# Mutations of a nanobody modelled against a Flavobacterium Arm DNA-binding domain-containing protein

Target, an Arm DNA-binding domain-containing protein from Flavobacterium: MKRKVSILFYAKRAKANVNGLVPIYTRITINGKRIELSSNRFVEISKWSTEAGKMKGNSEEARSINNHLDMLRIQIIDMQMELGLT

Starting nanobody, numbered sequentially along the chain: QVQLQESGGGLVQAGGSLRLSCAASGSKFIILQAGWYRQAPGKEREFVAGINVFGVTEYADSVKGRFTISRDNDTVYLQMNSLKPEDTAVYYCAAVVLLSDPSLGFRDYWGQGTQVTVSS

The predicted pose of the binder on its target:
Amino acid sequence: MKRKVSILFYAKRAKANVNGLVPIYTRITINGKRIELSSNRFVEISKWSTEAGKMKGNSEEARSINNHLDMLRIQIIDMQMELGLT
Amino acid sequence: QVQLQESGGGLVQAGGSLRLSCAASGSKFIILQAGWYRQAPGKEREFVAGINVFGVTEYADSVKGRFTISRDNDTVYLQMNSLKPEDTAVYYCAAVVLLSDPSLGFRDYWGQGTQVTVSS
């Protein structure tokens, strides 16, 4: 049986503010259970790639947002790799 | 398994400050959410403050502007300023943790509590 942690970053359009900025959320799923966390970042919806789960482009803003999100992904991947070894 | 250990409680005069700490220890884990809850005698346990893995914080209205939650690695802190007698309670640390064993998934852990008493 394969155990896997799934991580999704998405823009939560229902919570868009008056300036059109949308909060980015993280959904973590394991064994059919999920938790959703605010990622402390906002993005213009037109600049968000749902398919890639990140902000489009190579601007300083995009790098900052995408690096912020990736830090958690890396932590979970590292722990998931250790789970597979143990 | 993860254990949460609170410290920093005690007796303080109204207007004073205390800093609570909650140290998490155990097998490899990631704290996804953590927070402080409190329970005064004869009352229900209530949420005080929370922080998630991204540093997003939330506060009960009764403590906004006076309490600050923060975290450093596997320790969660609650700085309590301008304490009032109504802040008197047992304070509990709680966390939602992703464990190293994927079959266990997410787990909720609670500390044993630490007494905070604010005298007038």

All structures and binding outcomes described here were computed, and none was measured.

1. The first candidate, N52R+F54P in CDR2, was predicted to be severely damaging relative to the starting design. The binder's Asn52 had hydrogen-bonded to the backbone of target Ser38, while Phe54 had lain against target Thr26, Leu37, Ser39, His68 and Leu72. The mutant could not be placed reliably. Losing both a polar anchor and a broad aromatic contact probably explained this, although their effects could not be separated.

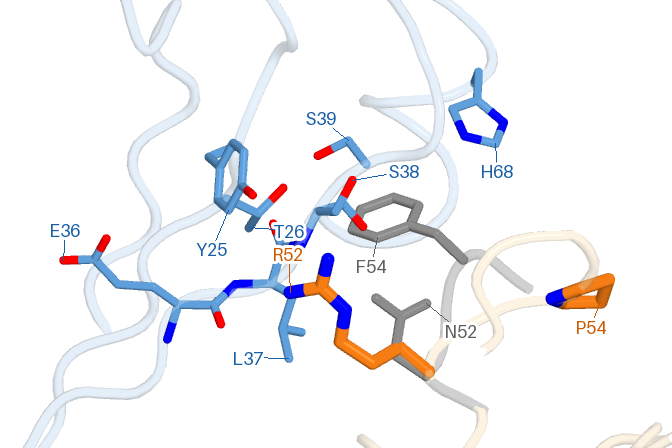
N52R+F54P overlaid on the earlier pose near target Thr26, Leu37 and Ser38, with old side chains gray, new ones orange and target residues blue. In every panel, a dashed line is a polar contact in that particular model; some don't hold up in repeat predictions, and the text doesn't count them.

2. Q33I+V56Q was computed to be strongly unfavorable, so the starting design stood. Gln33 in CDR1 had rested on target Ile35 and Leu37, and Val56 in CDR2 on target Ser38 and Asn40. No dependable binding arrangement emerged, leaving it unclear which mutation was responsible.

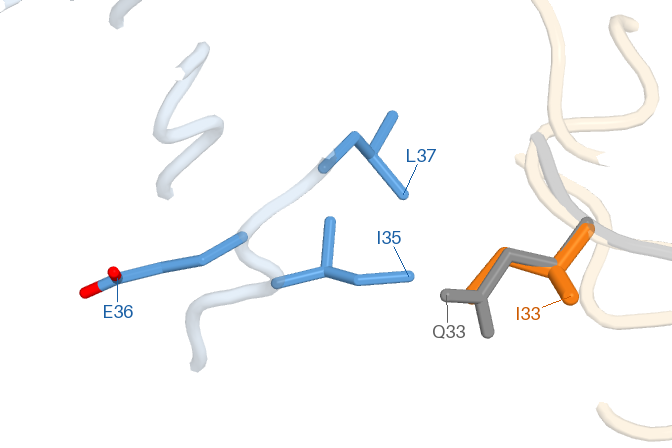
Q33I overlaid on the earlier pose beside target Ile35, Glu36 and Leu37.

3. A large unfavorable effect was computed for F106V in CDR3. Phe106 had spanned the target strand residues Ile28, Ile30, Lys33, Arg34 and Ile35. Valine reached only target Ile30, and the binder's Gln33 also lost touch with target Ile35. The short side chain was apparently unable to cover this largely hydrophobic surface.

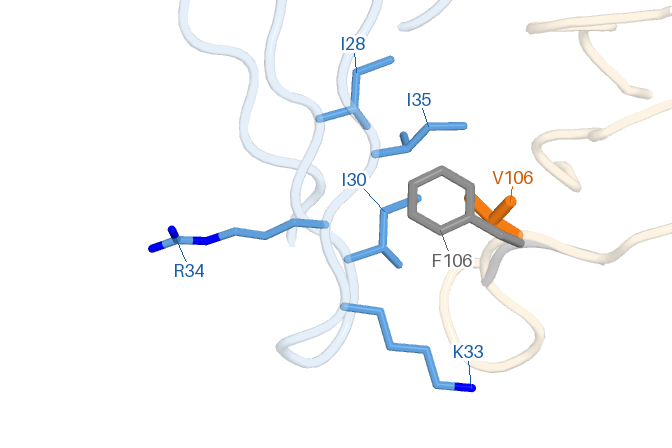
F106V with target Ile28, Ile30, Lys33, Arg34 and Ile35.

4. L98M+L104M, both in CDR3, was predicted to be advantageous and became the best design so far. Met98 kept the leucine's contacts with Ile76 and Met79 on the target helix and also reached target Val5 and Ile30. Neither leucine nor methionine at 104 touched the target consistently. The longer, flexible side chain at 98 plausibly filled the space between helix and strand better, but it was not tested alone.

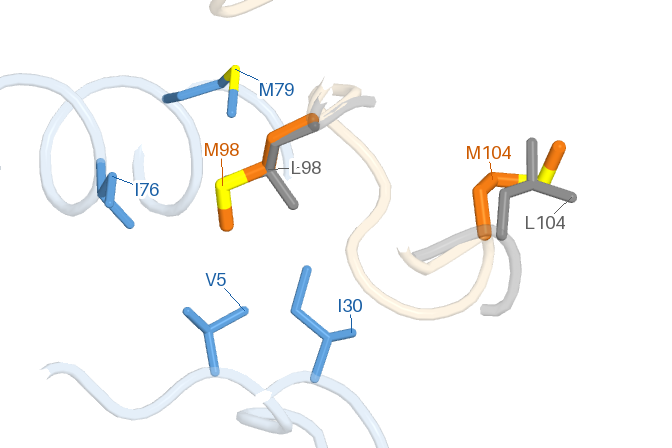
L98M+L104M with target Val5, Ile30, Ile76 and Met79.

5. In CDR2, F54I+V56I was predicted to be highly damaging. Ile54 retained only target Leu72 from the phenylalanine's broad footprint, while Ile56 added target Ser39 to Ser38 and Asn40. The binder shifted, gaining some hydrophobic contacts elsewhere but losing the salt bridge from its Lys28 to target Glu82. Removal of the aromatic ring was a likely contributor.

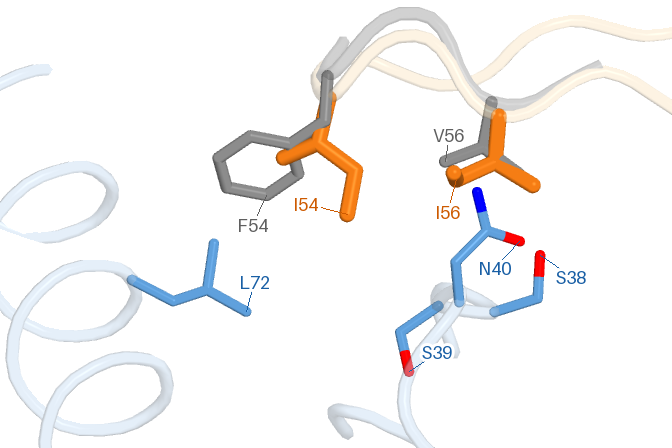
F54I+V56I, with the old binder overlaid on the new pose, near target Ser38, Ser39, Asn40 and Leu72.

6. I30R in CDR1 was computed to be favorable and was carried forward. The isoleucine had contacted Gln75, Ile76 and Met79 on the target helix. Arginine lay along Met79 and Leu83 and took over the salt bridge to Glu82 from the binder's Lys28. As the pose shifted, binder Leu32 met target Met79, Asn52 met target Leu37, and the Val53 backbone hydrogen-bonded to target Gln75. Arginine seemed to suit this site because its aliphatic stem could cover hydrophobic residues while its charged tip reached the acid.

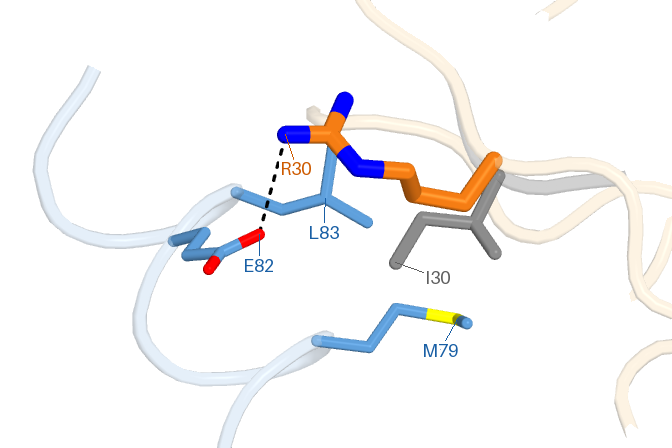
I30R, with the old binder overlaid on the new pose, beside target Met79, Glu82 and Leu83.

7. V56H+P102E was predicted to be tolerated, with no clear gain, and was not kept. His56 preserved the contacts with target Ser38 and Asn40 and added a hydrogen bond to Asn40. In CDR3, Glu102 touched target Arg3 where proline had touched Met1, and its backbone still bonded to target Asn31. The added polar interaction brought no net benefit in this pairing.

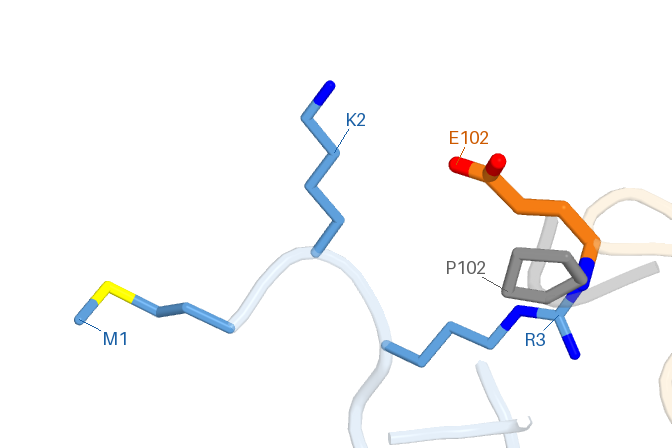
P102E near target Met1, Lys2 and Arg3.

8. The computed effect of S100A in CDR3 was neutral, leaving the best design so far unchanged. Serine and alanine both hydrogen-bonded to target Arg3 through their backbone, which suggested that the hydroxyl was dispensable at this stage.

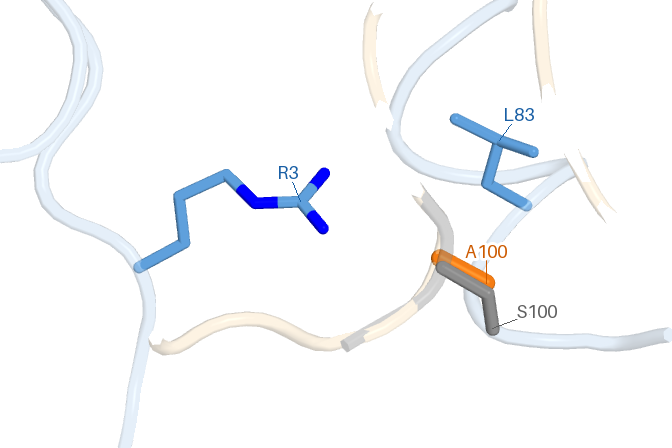
S100A with target Arg3 and Leu83.

9. V56L was computed to be unfavorable. Leucine touched the same target residues as valine, Ser38 and Asn40, so the extra hydrophobic bulk found no new partner on this polar patch. Farther away, binder Ser100 gained contact with target Leu83, while Leu99 and Asp101 lost their backbone hydrogen bonds to target Arg3. The local contacts did not explain the decline.

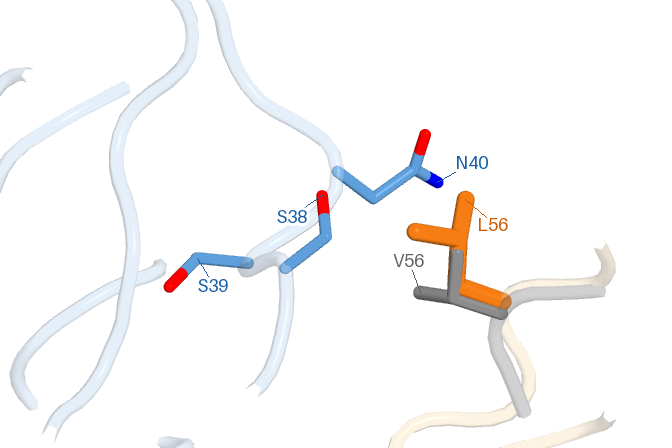
V56L beside target Ser38, Ser39 and Asn40.

10. Another CDR3 mutation, L99Y, was predicted to be damaging. Leu99 had bonded to target Arg3 through its backbone, whereas tyrosine merely grazed target Leu83. Binder Ser100 and Asp101 also lost their bonds to Arg3, although Met98 gained contact with target Met79 and Ser100 with target Leu83. The ring may have disturbed the loop without finding a surface of its own.

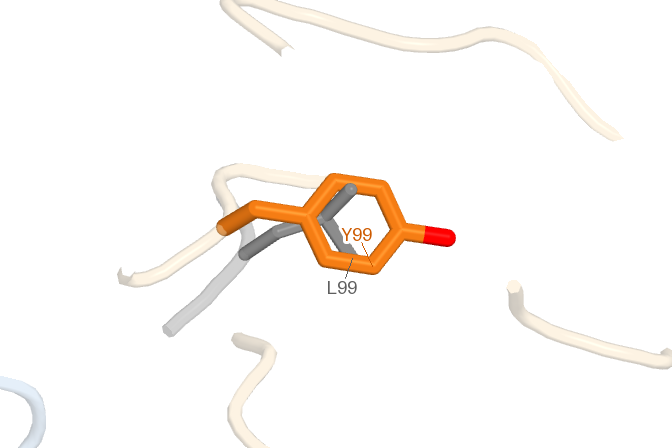
L99Y, with no target residue close enough to be drawn.

11. L32M in CDR1 was predicted to be tolerated but offered no advantage, and it was dropped. Methionine touched target Ile35 and Met79 just as leucine had, consistent with an exchange between similar hydrophobic side chains. Elsewhere, binder Met98 gained contact with target Met79 and Asp101 lost its bond to target Arg3.

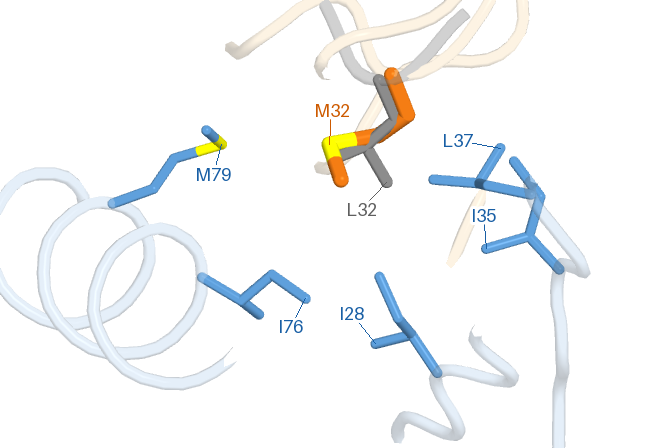
L32M among target Ile28, Ile35, Leu37, Ile76 and Met79.

12. The CDR3 pair D101Q+F106L was computed to be favorable and became the best design so far. Leu106 gave up target Ile28 but held Ile30, Lys33, Arg34 and Ile35, far more of the surface than valine had managed. Gln101 had no lasting target partner, and the backbone bonds from binder residues 99 to 101 to target Arg3 disappeared. Instead, Ser100 settled against target Leu83 and hydrogen-bonded to its backbone, while Met98 met target Met79 as Leu32 left it. Closer engagement of CDR3 with the helix may have produced the gain, which could not be assigned to either mutation.

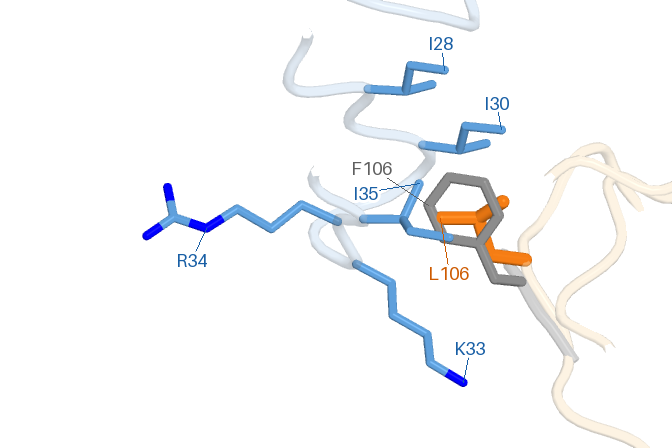
F106L against target Ile28, Ile30, Lys33, Arg34 and Ile35.

13. K28G in CDR1 was computed to be roughly neutral and was not adopted. Lys28, by then without its salt bridge, had rested on target Thr86. Glycine only brushed target Leu83, and binder Ser100 lost its hydrogen bond to that residue. Neither the lysine nor this bond appeared essential.

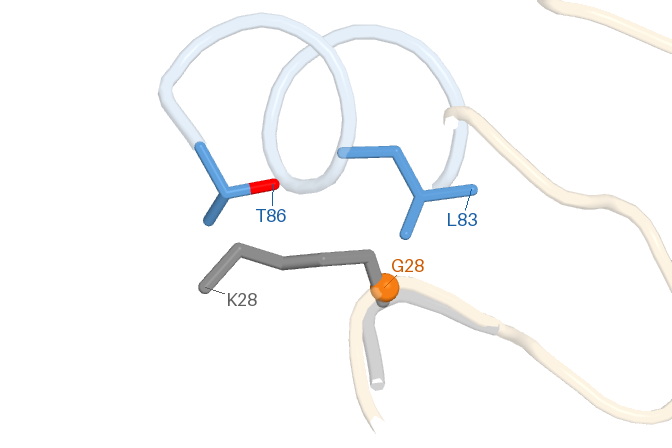
K28G near target Leu83 and Thr86.

14. R30N+L99F was predicted to be severely damaging. Asn30 kept target Met79 but lost Leu83 and the Glu82 salt bridge, as expected of a shorter, uncharged side chain. Phe99 made only a glancing contact with target Gln80, in place of leucine's with Leu83. Binder Met104 lost the contact it had acquired with target Ile30, while the Pro102 backbone gained a bond to target Asn31. The missing salt bridge was a plausible cause, but an aromatic residue at 99 had already fared poorly alone.

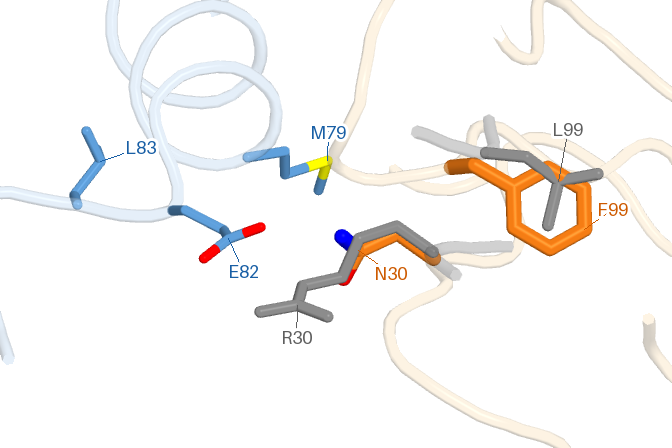
R30N+L99F with target Met79, Glu82 and Leu83.

15. For N52V+L106F, the computed outcome was strongly unfavorable. Val52 still touched target Leu37, but its side chain could not hydrogen-bond to the Ser38 backbone. Phe106 regained target Ile28, and CDR3 recovered backbone bonds to target Arg3 and Asn31 while losing the Ser100 bond to target Leu83 and the Met104 contact with target Ile30. Since earlier designs had accommodated Phe106, suspicion fell on the loss of Asn52, though the pair did not isolate it.

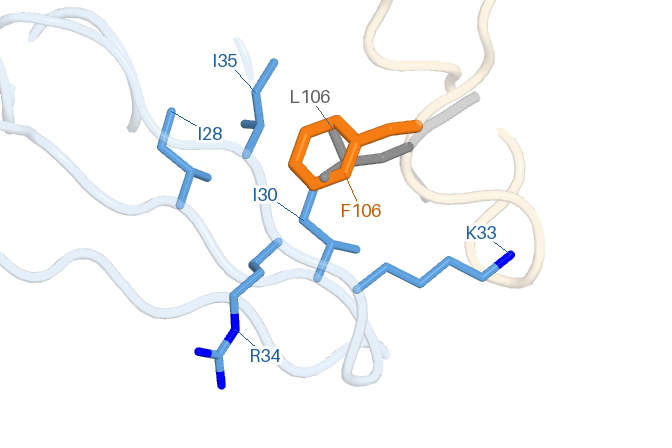
L106F with target Ile28, Ile30, Lys33, Arg34 and Ile35.

16. K28T was predicted to be tolerated, without displacing the best design so far. Threonine kept the contact with target Thr86 and added Leu83. Together with the glycine result, this suggested that binder position 28 needed neither length nor charge once Arg30 was present.

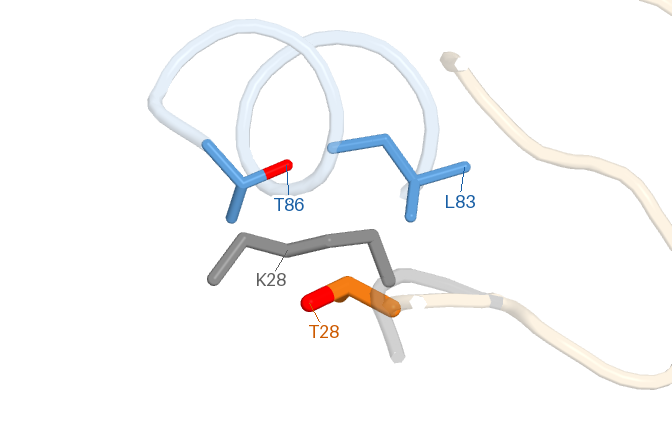
K28T beside target Leu83 and Thr86.

17. Heavy damage was predicted for L32I+Q33F in CDR1. Leu32 had contacted target Ile35, and Gln33 both Ile35 and Leu37. The mutant adopted a different pose, with Ile32 against target Asn67 and Phe33 against target Arg63 and Asn67. The altered branching or the bulky ring may have prevented the original fit against the strand.

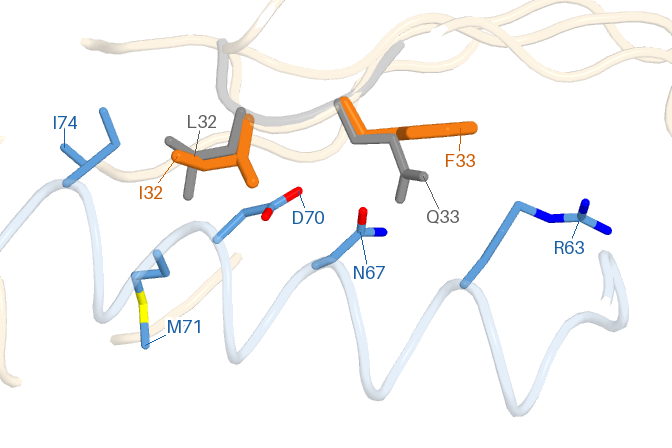
L32I+Q33F, with the old binder overlaid on the new pose, near target Arg63, Asn67 and Asp70.

18. N52T+V56W was computed to be unfavorable and was discarded. Thr52 kept target Leu37 but, despite its hydroxyl, did not reproduce the hydrogen bond to the Ser38 backbone. Trp56 reached only the target residues that valine had, Ser38 and Asn40. The lost bond was a plausible cause, although a larger hydrophobic residue at 56 had also been unfavorable alone.

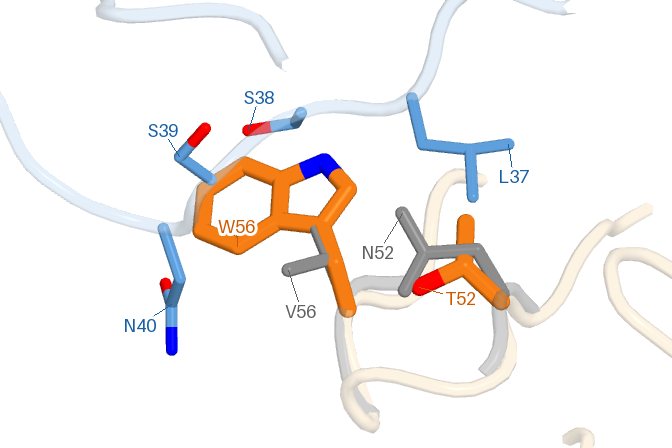
N52T+V56W with target Leu37, Ser38, Ser39 and Asn40.

The best design overall was candidate 12, carrying I30R+L98M+D101Q+L104M+F106L. It was predicted to be far better than the starting nanobody, and its interface was modelled with confidence.

Final sequence: QVQLQESGGGLVQAGGSLRLSCAASGSKFRILQAGWYRQAPGKEREFVAGINVFGVTEYADSVKGRFTISRDNDTVYLQMNSLKPEDTAVYYCAAVVMLSQPSMGLRDYWGQGTQVTVSS

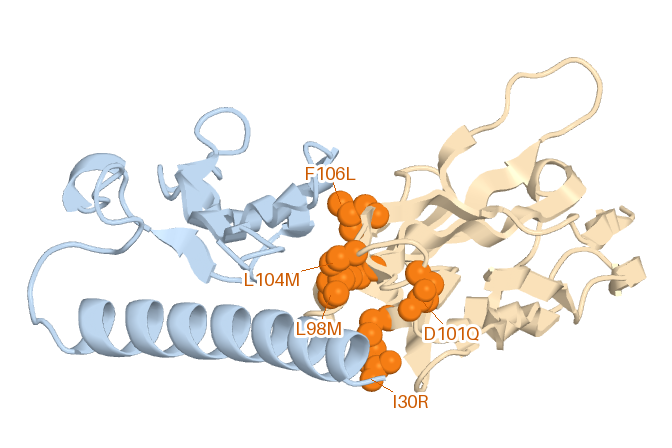
The whole final complex, with the target pale blue, the binder pale orange and the side chains that differ from the start as orange spheres.

Overall, the predictions favored a binder that covered the target's hydrophobic strand and helix surfaces and made specific polar contacts at their edges. On the helix, they favored arginine at binder position 30, lying across target Met79 and Leu83 and pairing with Glu82. Methionines at 98 and 104, introduced together, both came to bridge target Ile30 and the helix. On the strands, position 106 needed a hydrophobic side chain long enough to span target Ile30 and Ile35, such as leucine or phenylalanine. Leucine or methionine served at 32, alongside Gln33. In CDR2, the best designs retained Asn52 for its bond to the target Ser38 backbone and Phe54 for its broad contact around target Leu37 and Leu72.

Binder position 28 was permissive once Arg30 was in place, and Ala100 and the His56 and Glu102 pair were tolerated where tested. The predictions argued against valine at 106, leucine at 56 and tyrosine at 99. They also disfavored every candidate that replaced Arg30, Gln33, Asn52 or Phe54, although each of those replacements came with a second mutation.